The target was the immunity protein Imm6 from Clostridium.

Target sequence: MIIKLDGICENGKAAVALIMSEITLNSIEQHNTEYKFCRDAIDMCWEWLEGGNVNKYEICSLIANDNKCLADITSNTEDDKLGNKYGTIMISVSYVAWQAYNKENNYHYPQYLEIIDDEYLVELIKDLIEIDKFITEEI

Starting minibinder: MSKRKKLLDALEKIIELSIEILAAKEKGDEEELEKLYKEFDEILKDDDDEDSPSEVVEVARRTLKRLRKVLKIQ

Folding the sequences together gives this model.
């Protein structure tokens, strides 16, 4: 697969990141404790992208806050495969937050967004396709 | 033919079509966009493929719904 993002606007790139998170979440069983939080987080990002009443600070709170967030879910998950899936969702949400800042011409990012760029999106897609993050090893 | 390879191929197709739809929309190529939506719909309708897991169809359905909404095209 050839990954070409140069013909896609910034909203389109955010949609690609969210599609990666949808694929990742679909590989997580719904009875997992954190499934609903992840589902709600992804839906909030879609609402922002669709022009809804969600701001960049609300998106950032999904990643890091004092209550419940993707950073804590990822770091507290003992199963490496499941933790990596939560981490993939966190990276996708982080890319959307980064785009939300850029859309307002606000380049004073929280520290955890300073490393985000379009190459992270390209790498996210490559990792998802080329690394077996979705498939349980079954006979 | 491994179940894992078939799953990955189907997911790759969903990703490819999504990127192509977004690019076609940016160019304003309505003929290409219509063609791409039809290809996407074929993924949703190909339930005769016993090797297409239901999770692939669910991802495709959710993806297409969100793309239509984001692009404000029906």
């Amino acid at each position: 697969m050839i990954i070409k993002l140069d013909g896609i606007c910034e909203n389109g790139k955010a949609a690609v990141a969210l599609i990666m998170s949808e694929i990742t979440l679909n590989s997580i069983e719904q009875h997992n404790t954190e499934y609903k939080f992840c589902r709600d987080a992804i839906d909030m990002c879609w609402e922002w992208l669709e022009g809804g009443n969600v701001n960049k600070y609300e998106i950032c709170s999904l990643i890091a806050n004092d209550n419940k967030c993707l950073a804590d879910i990822t770091s507290n998950t003992e199963d490496d495969k499941l933790g990596n899936k939560y981490g993939t969702i966190m990276i996708s949400v982080s890319y959307v937050a980064w785009q939300a800042y850029n859309k307002e011409n606000n380049y004073h990012y929280p520290q955890y967004l300073e490393i985000i760029d379009d190459e992270y999106l390209v790498e996210l897609i490559k990792d998802l396709i080329e690394i077996d993050k979705f498939i349980t090893e079954e006979i | 033919m491994s179940k894992r390879k078939k799953l990955l191929d189907a997911l790759e197709k969903i990703i490819e079509l999504s990127i192509e739809i977004l690019a076609a929309k940016e160019k304003g190529d309505e003929e290409e966009l219509e063609k791409l939506y039809k290809e996407f719909d074929e993924i949703l309708k190909d339930d005769d493929d016993e090797d297409s897991p239901s999770e692939v169809v669910e991802v495709a359905r959710r993806t297409l719904k969100r793309l239509r909404k984001v692009l404000k095209i029906q």

All structures and binding outcomes here are predictions, with no experimental measurement behind them.

The Arg66→Tyr/Val70→Thr mutant was predicted to bind far worse than the starting design and was dropped. On the binder's third helix, Arg66 had formed salt bridges with the target's Asp43 and Glu50 and lain against Trp46, while Val70 met Trp46 and Leu49. The mutant could not be placed reliably, but lost charge pairing and a more polar residue 70 were plausible causes.

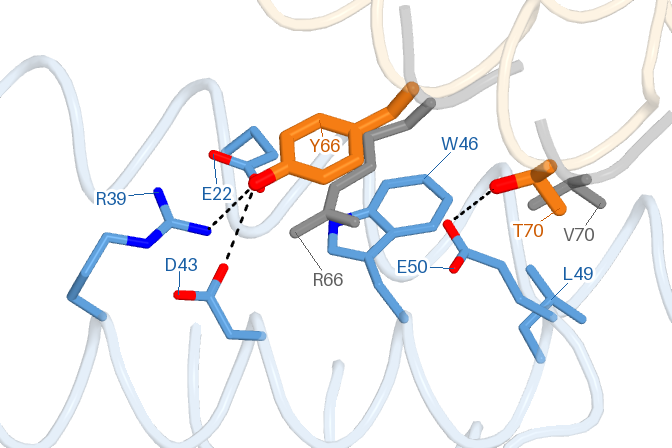
Arg66→Tyr/Val70→Thr near the target's Asp43, Trp46, Leu49 and Glu50, with old side chains gray, new ones orange and target residues blue. These views use one predicted model apiece and draw its polar contacts as dashes; the discussion ignores those that don't recur across predictions.

According to the model, Arg62→Ala/Val70→Pro greatly decreased binding. Ala62 gave up arginine's salt bridge to the target's Glu22, and Pro70 left Trp46 and Leu49, only grazing Glu50. The binder shifted, perhaps because proline distorted the helix, and neither mutation was kept.

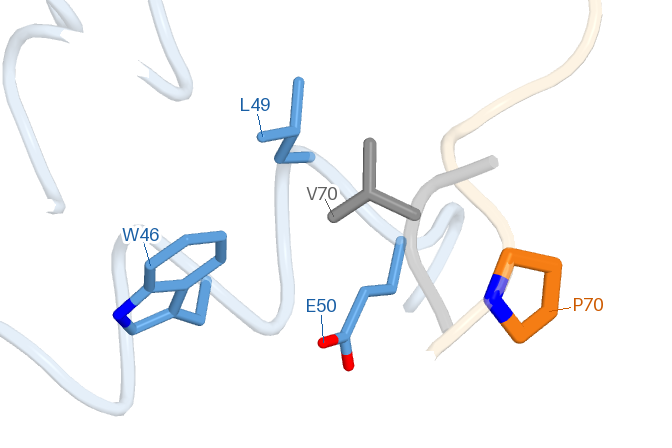
Val70→Pro beside the target's Trp46, Leu49 and Glu50.

For Arg66→Phe/Lys69→Arg, the computed effect on binding was strongly unfavorable. Phe66 still met the target's Trp46 but could not pair with Asp43 or Glu50. Arg69 gained a salt bridge to Glu50, apparently too little to compensate, and the pair was discarded.

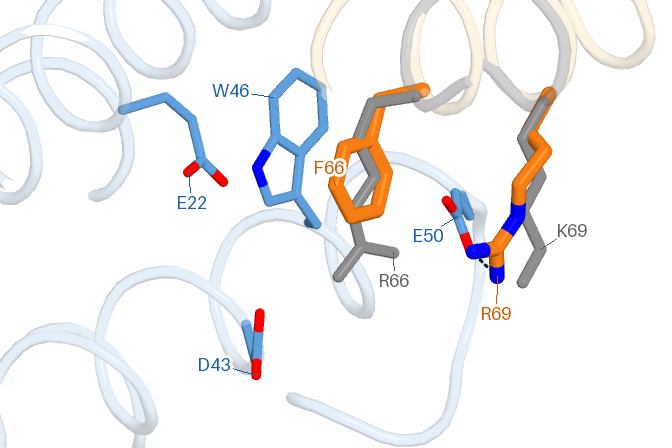
Arg66→Phe/Lys69→Arg with the target's Asp43, Trp46 and Glu50.

The modeled complex suggested that Ile19→Leu/Val59→Ala loosened binding greatly. Ile19, on the first helix, had touched the target's Ile8, and Val59, on the third, Ile23 and Asn26. Reshaping one side chain and shrinking the other may have spoiled the fit, but no trustworthy pose emerged to show it. The starting design stayed.

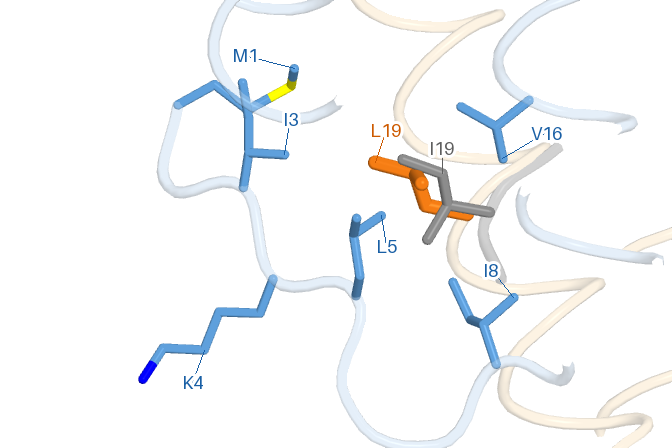
Ile19→Leu near the target's Leu5, Ile8 and Val16.

With Leu8→Lys/Asp9→Leu, predicted binding got better, and this mutant became the working design. On the first helix, Leu8 had only brushed the target's Ile129 and Ile135, whereas Lys8 rested against Ile129, presumably using its long aliphatic stem. Position 9 made no lasting contact in either form, though leucine favors a helix more than aspartate does. Either mutation could have contributed.

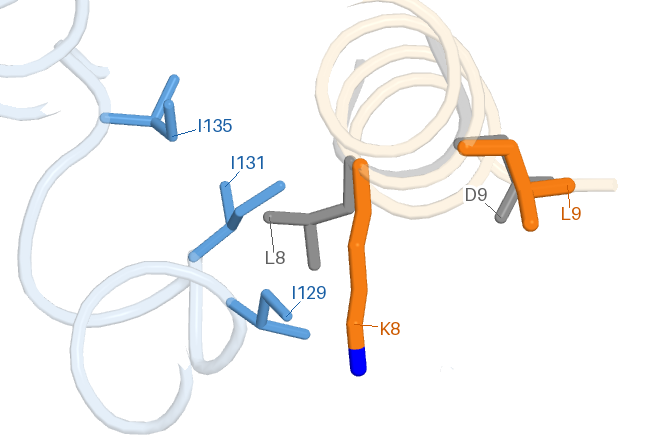
Leu8→Lys/Asp9→Leu with the target's Ile129, Ile131 and Ile135.

The Ala23→Leu/Arg62→His mutant was expected to bind worse and was set aside. Leu23, on the first helix, reached the target's Gly7 and Ile8 more fully than alanine had. His62 hydrogen-bonded to Glu22 and removed a like-charge approach to Arg39. The binder's Ile19 traded the target's Ile8 for Leu5, but these largely promising contacts did not explain the decline.

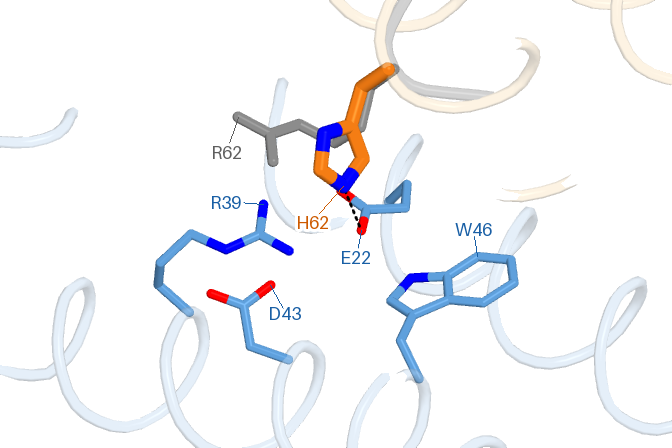
Arg62→His near the target's Glu22 and Arg39.

In the model, Glu58→Gln/Arg66→Ser sharply decreased binding, so the working design stood. Position 58 merely skimmed the target's Asn26 before and after. Ser66 still touched Trp46 but lost the salt bridges to Asp43 and Glu50, the likelier cause. The binder's Glu55 also lost its backbone hydrogen bond to the target's Asn26, while its Gln74 picked up Cys9.

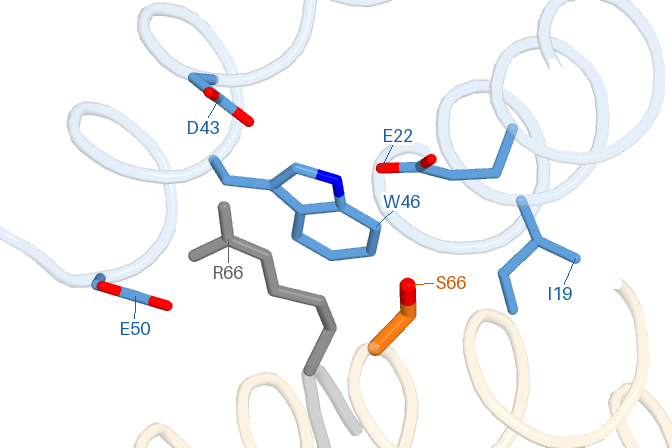
Arg66→Ser facing the target's Asp43, Trp46 and Glu50.

Ile15→Lys/Leu67→Gln had a strongly unfavorable predicted effect and was dropped. Ile15 had sat against the target's Met1, Met20 and Ile23, while Leu67 lightly touched Ala15 and Ile19. No dependable pose remained, possibly because charged and polar groups were costly to bury on this greasy surface.

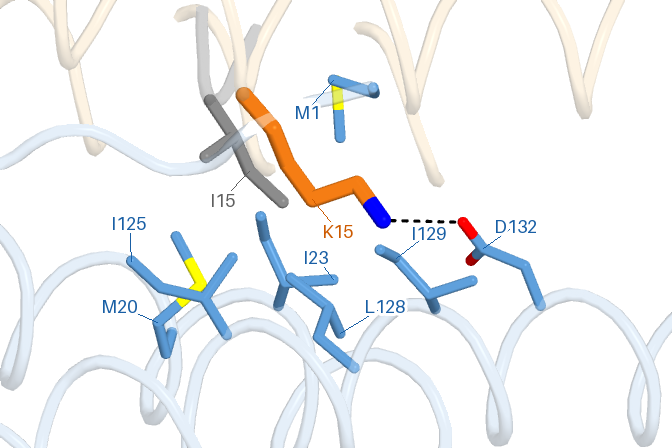
Ile15→Lys among the target's Met1, Met20 and Ile23.

Modeling suggested that Arg62→Glu/Arg66→Lys made binding much looser, and neither was adopted. Glu62 found no stable partner, even with the target's Arg39 nearby. Lys66 stayed against Trp46 and near Arg39 but made no salt bridge to Asp43 or Glu50, so positive charge alone seemed insufficient there. The binder's Leu11 also lost the target's Ile23.

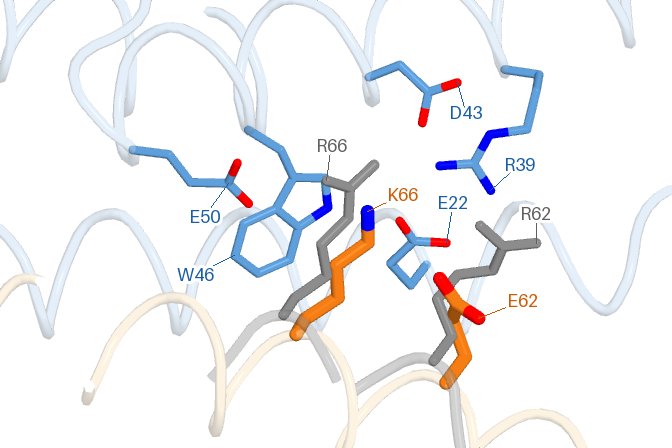
Arg62→Glu/Arg66→Lys with the target's Glu22, Arg39, Asp43, Trp46 and Glu50.

As for Ile19→Lys/Glu58→Pro, computed binding got far worse, and the mutant was discarded. Lys19 kept the contact with the target's Ile8 and added a hydrogen bond to the backbone of Lys4, while Pro58 remained marginal at Asn26. The binder's Glu26 lost the target's Gly7. Partly burying a charge or straining the third helix may have outweighed the new bond.

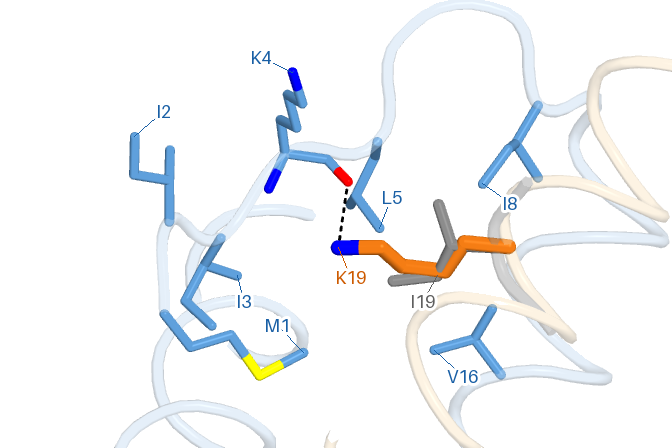
Ile19→Lys beside the target's Lys4 and Ile8.

The Arg4→Phe/Arg66→Met mutant was a predicted weaker binder and was not kept. At the start of the first helix, Phe4 exchanged a glancing contact with the target's Asp132 for packing against Glu137. Met66 retained Trp46 but offered Asp43 and Glu50 no polar partner, which probably contributed.

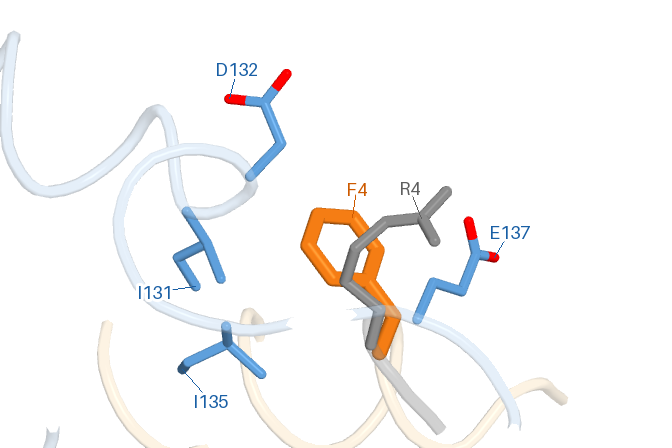
Arg4→Phe near the target's Asp132, Ile135 and Glu137.

According to the model, Glu12→Ile/Glu55→Lys left binding essentially unaffected, and the working design was retained. Ile12 kept the target's Ile129 but lost Met1. Lys55 preserved the backbone hydrogen bond to Asn26 and leaned on that residue instead of Ile139. The binder's Lys8 gained a salt bridge with the target's Asp132, so gains and losses may have canceled.

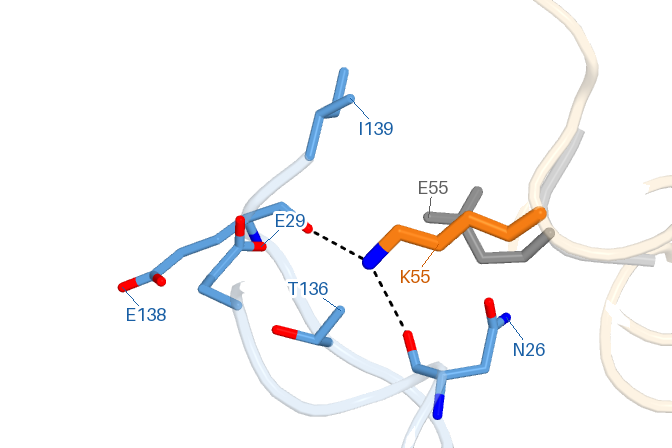
Glu55→Lys with the target's Asn26 and Ile139.

For Ile15→Met/Glu58→Leu, the computed effect was unfavorable, and both were dropped. Met15 held the target's Met20 and reached Ile19 but let go of Met1 and Ile23, while Leu58 still hardly met Asn26. Branched isoleucine seemed to suit this patch better than flexible methionine.

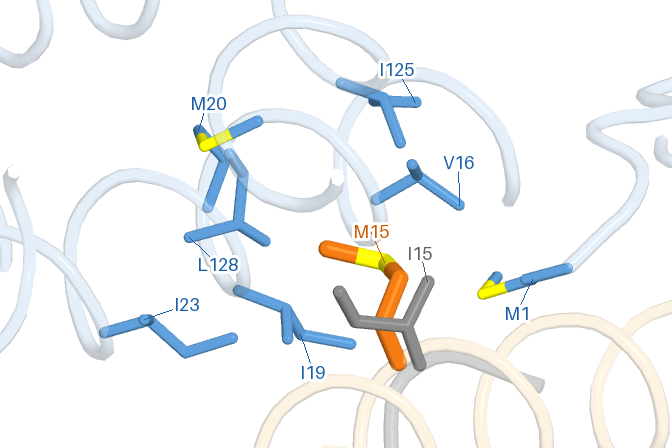
Ile15→Met among the target's Met1, Ile19, Met20 and Ile23.

The modeled complex indicated that Arg4→Tyr/Glu55→Val loosened binding, so it was set aside. Tyr4 lay against the target's Ile135, but Val55 lost the backbone hydrogen bond to Asn26 and the contact with Ile139. The binder's Leu11 also slipped off the target's Ile23. Valine, a poor helix former, may have displaced the backbone.

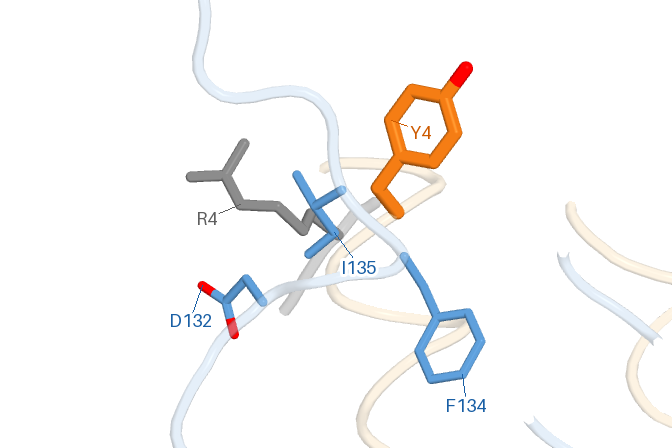
Arg4→Tyr beside the target's Asp132, Phe134 and Ile135.

With Arg66→His/Gln74→Met, predicted binding improved, and this mutant became the working design. His66 gave up the salt bridges but kept the target's Trp46, hydrogen-bonded to Glu50 and ended the like-charge approach to Arg39, a combination that may have suited this mixed surface. At the binder's tail, Met74 settled against the target's Cys9, where glutamine had made no consistent contact. The binder's Lys8 also gained a hydrogen bond to the backbone of the target's Ile129. The credit could not be divided between the mutations.

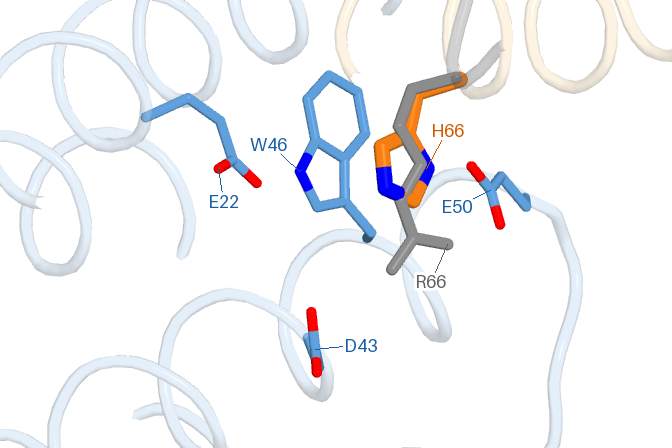
Arg66→His with the target's Asp43, Trp46 and Glu50.

The Leu11→Gln/Leu67→Pro mutant was predicted to bind far worse and was dropped. Leu11 had lain against the target's Ile23 and Phe134, and Leu67 had grazed Ile19. The model found no credible pose. An amide on that hydrophobic patch, a proline within the third helix, or both could have been responsible.

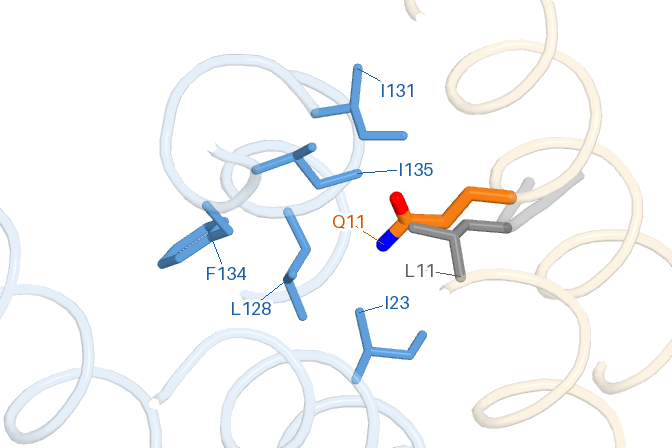
Leu11→Gln near the target's Ile23 and Phe134.

In the model, Leu11→Val/Val59→Pro left binding about the same and was not carried forward. Val11 kept the target's Ile23 and Phe134, suggesting that a smaller hydrophobic residue sufficed. Pro59 retained Asn26 and added Ile23, perhaps tolerated because it lay early in its helix. The binder's Leu7 and Ile19 also gained the target's Phe134 and Leu5, respectively, without a net benefit.

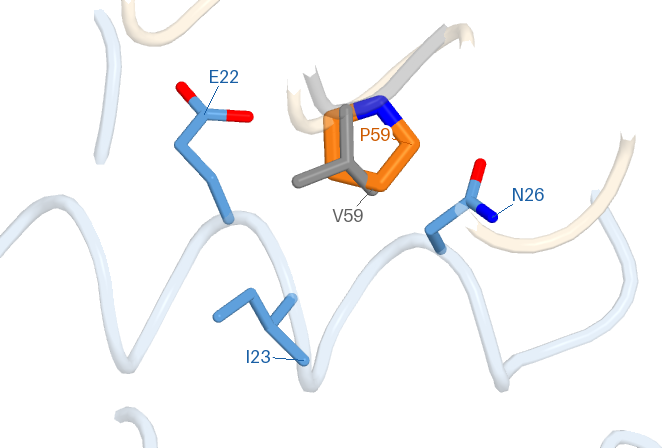
Val59→Pro beside the target's Glu22, Ile23 and Asn26.

The best design overall carried Leu8→Lys/Asp9→Leu/Arg66→His/Gln74→Met. It was predicted to bind far better than the starting design, with a confidently modeled interface.

Final sequence: MSKRKKLKLALEKIIELSIEILAAKEKGDEEELEKLYKEFDEILKDDDDEDSPSEVVEVARRTLKHLRKVLKIM

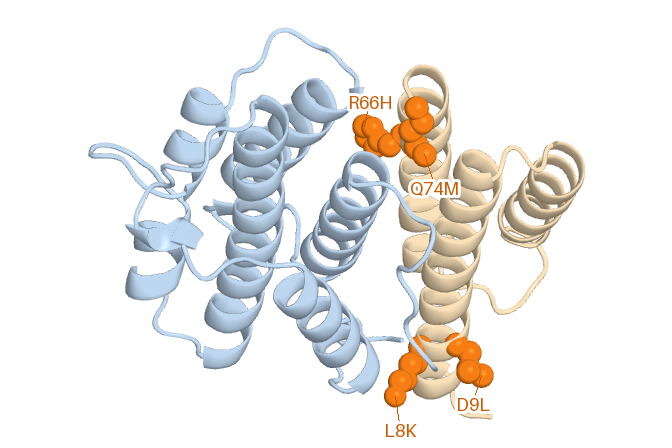
The whole final complex, with the target pale blue, the binder pale orange and side chains that differ from the start as orange spheres.

The predictions favored a hydrophobic first helix face, with the binder's Leu11 or Val11 on the target's Ile23 and Phe134, Ile15 on Met1, Met20 and Ile23, and Ile19 and Leu22 on Ile8. At its edge, the binder's Lys8 reached the backbone of the target's Ile129, and Arg4 paired with Asp132.

Along the third helix, they favored a residue 66 able both to lie against the target's Trp46 and to bond with Glu50, as histidine and arginine did. The best design also had Val70 on the target's Trp46 and Leu49, Arg62 paired with Glu22, the backbone of residue 55 bonded to Asn26, and Met74 on Cys9.

The models argued against polar or charged residues at binder positions 11, 15, 19 and 67, proline at 58, 67 or 70, aromatics at 4, and a residue 66 unable to bond with the target's Glu50. Because every mutant carried two mutations, these preferences remain inferences about individual positions.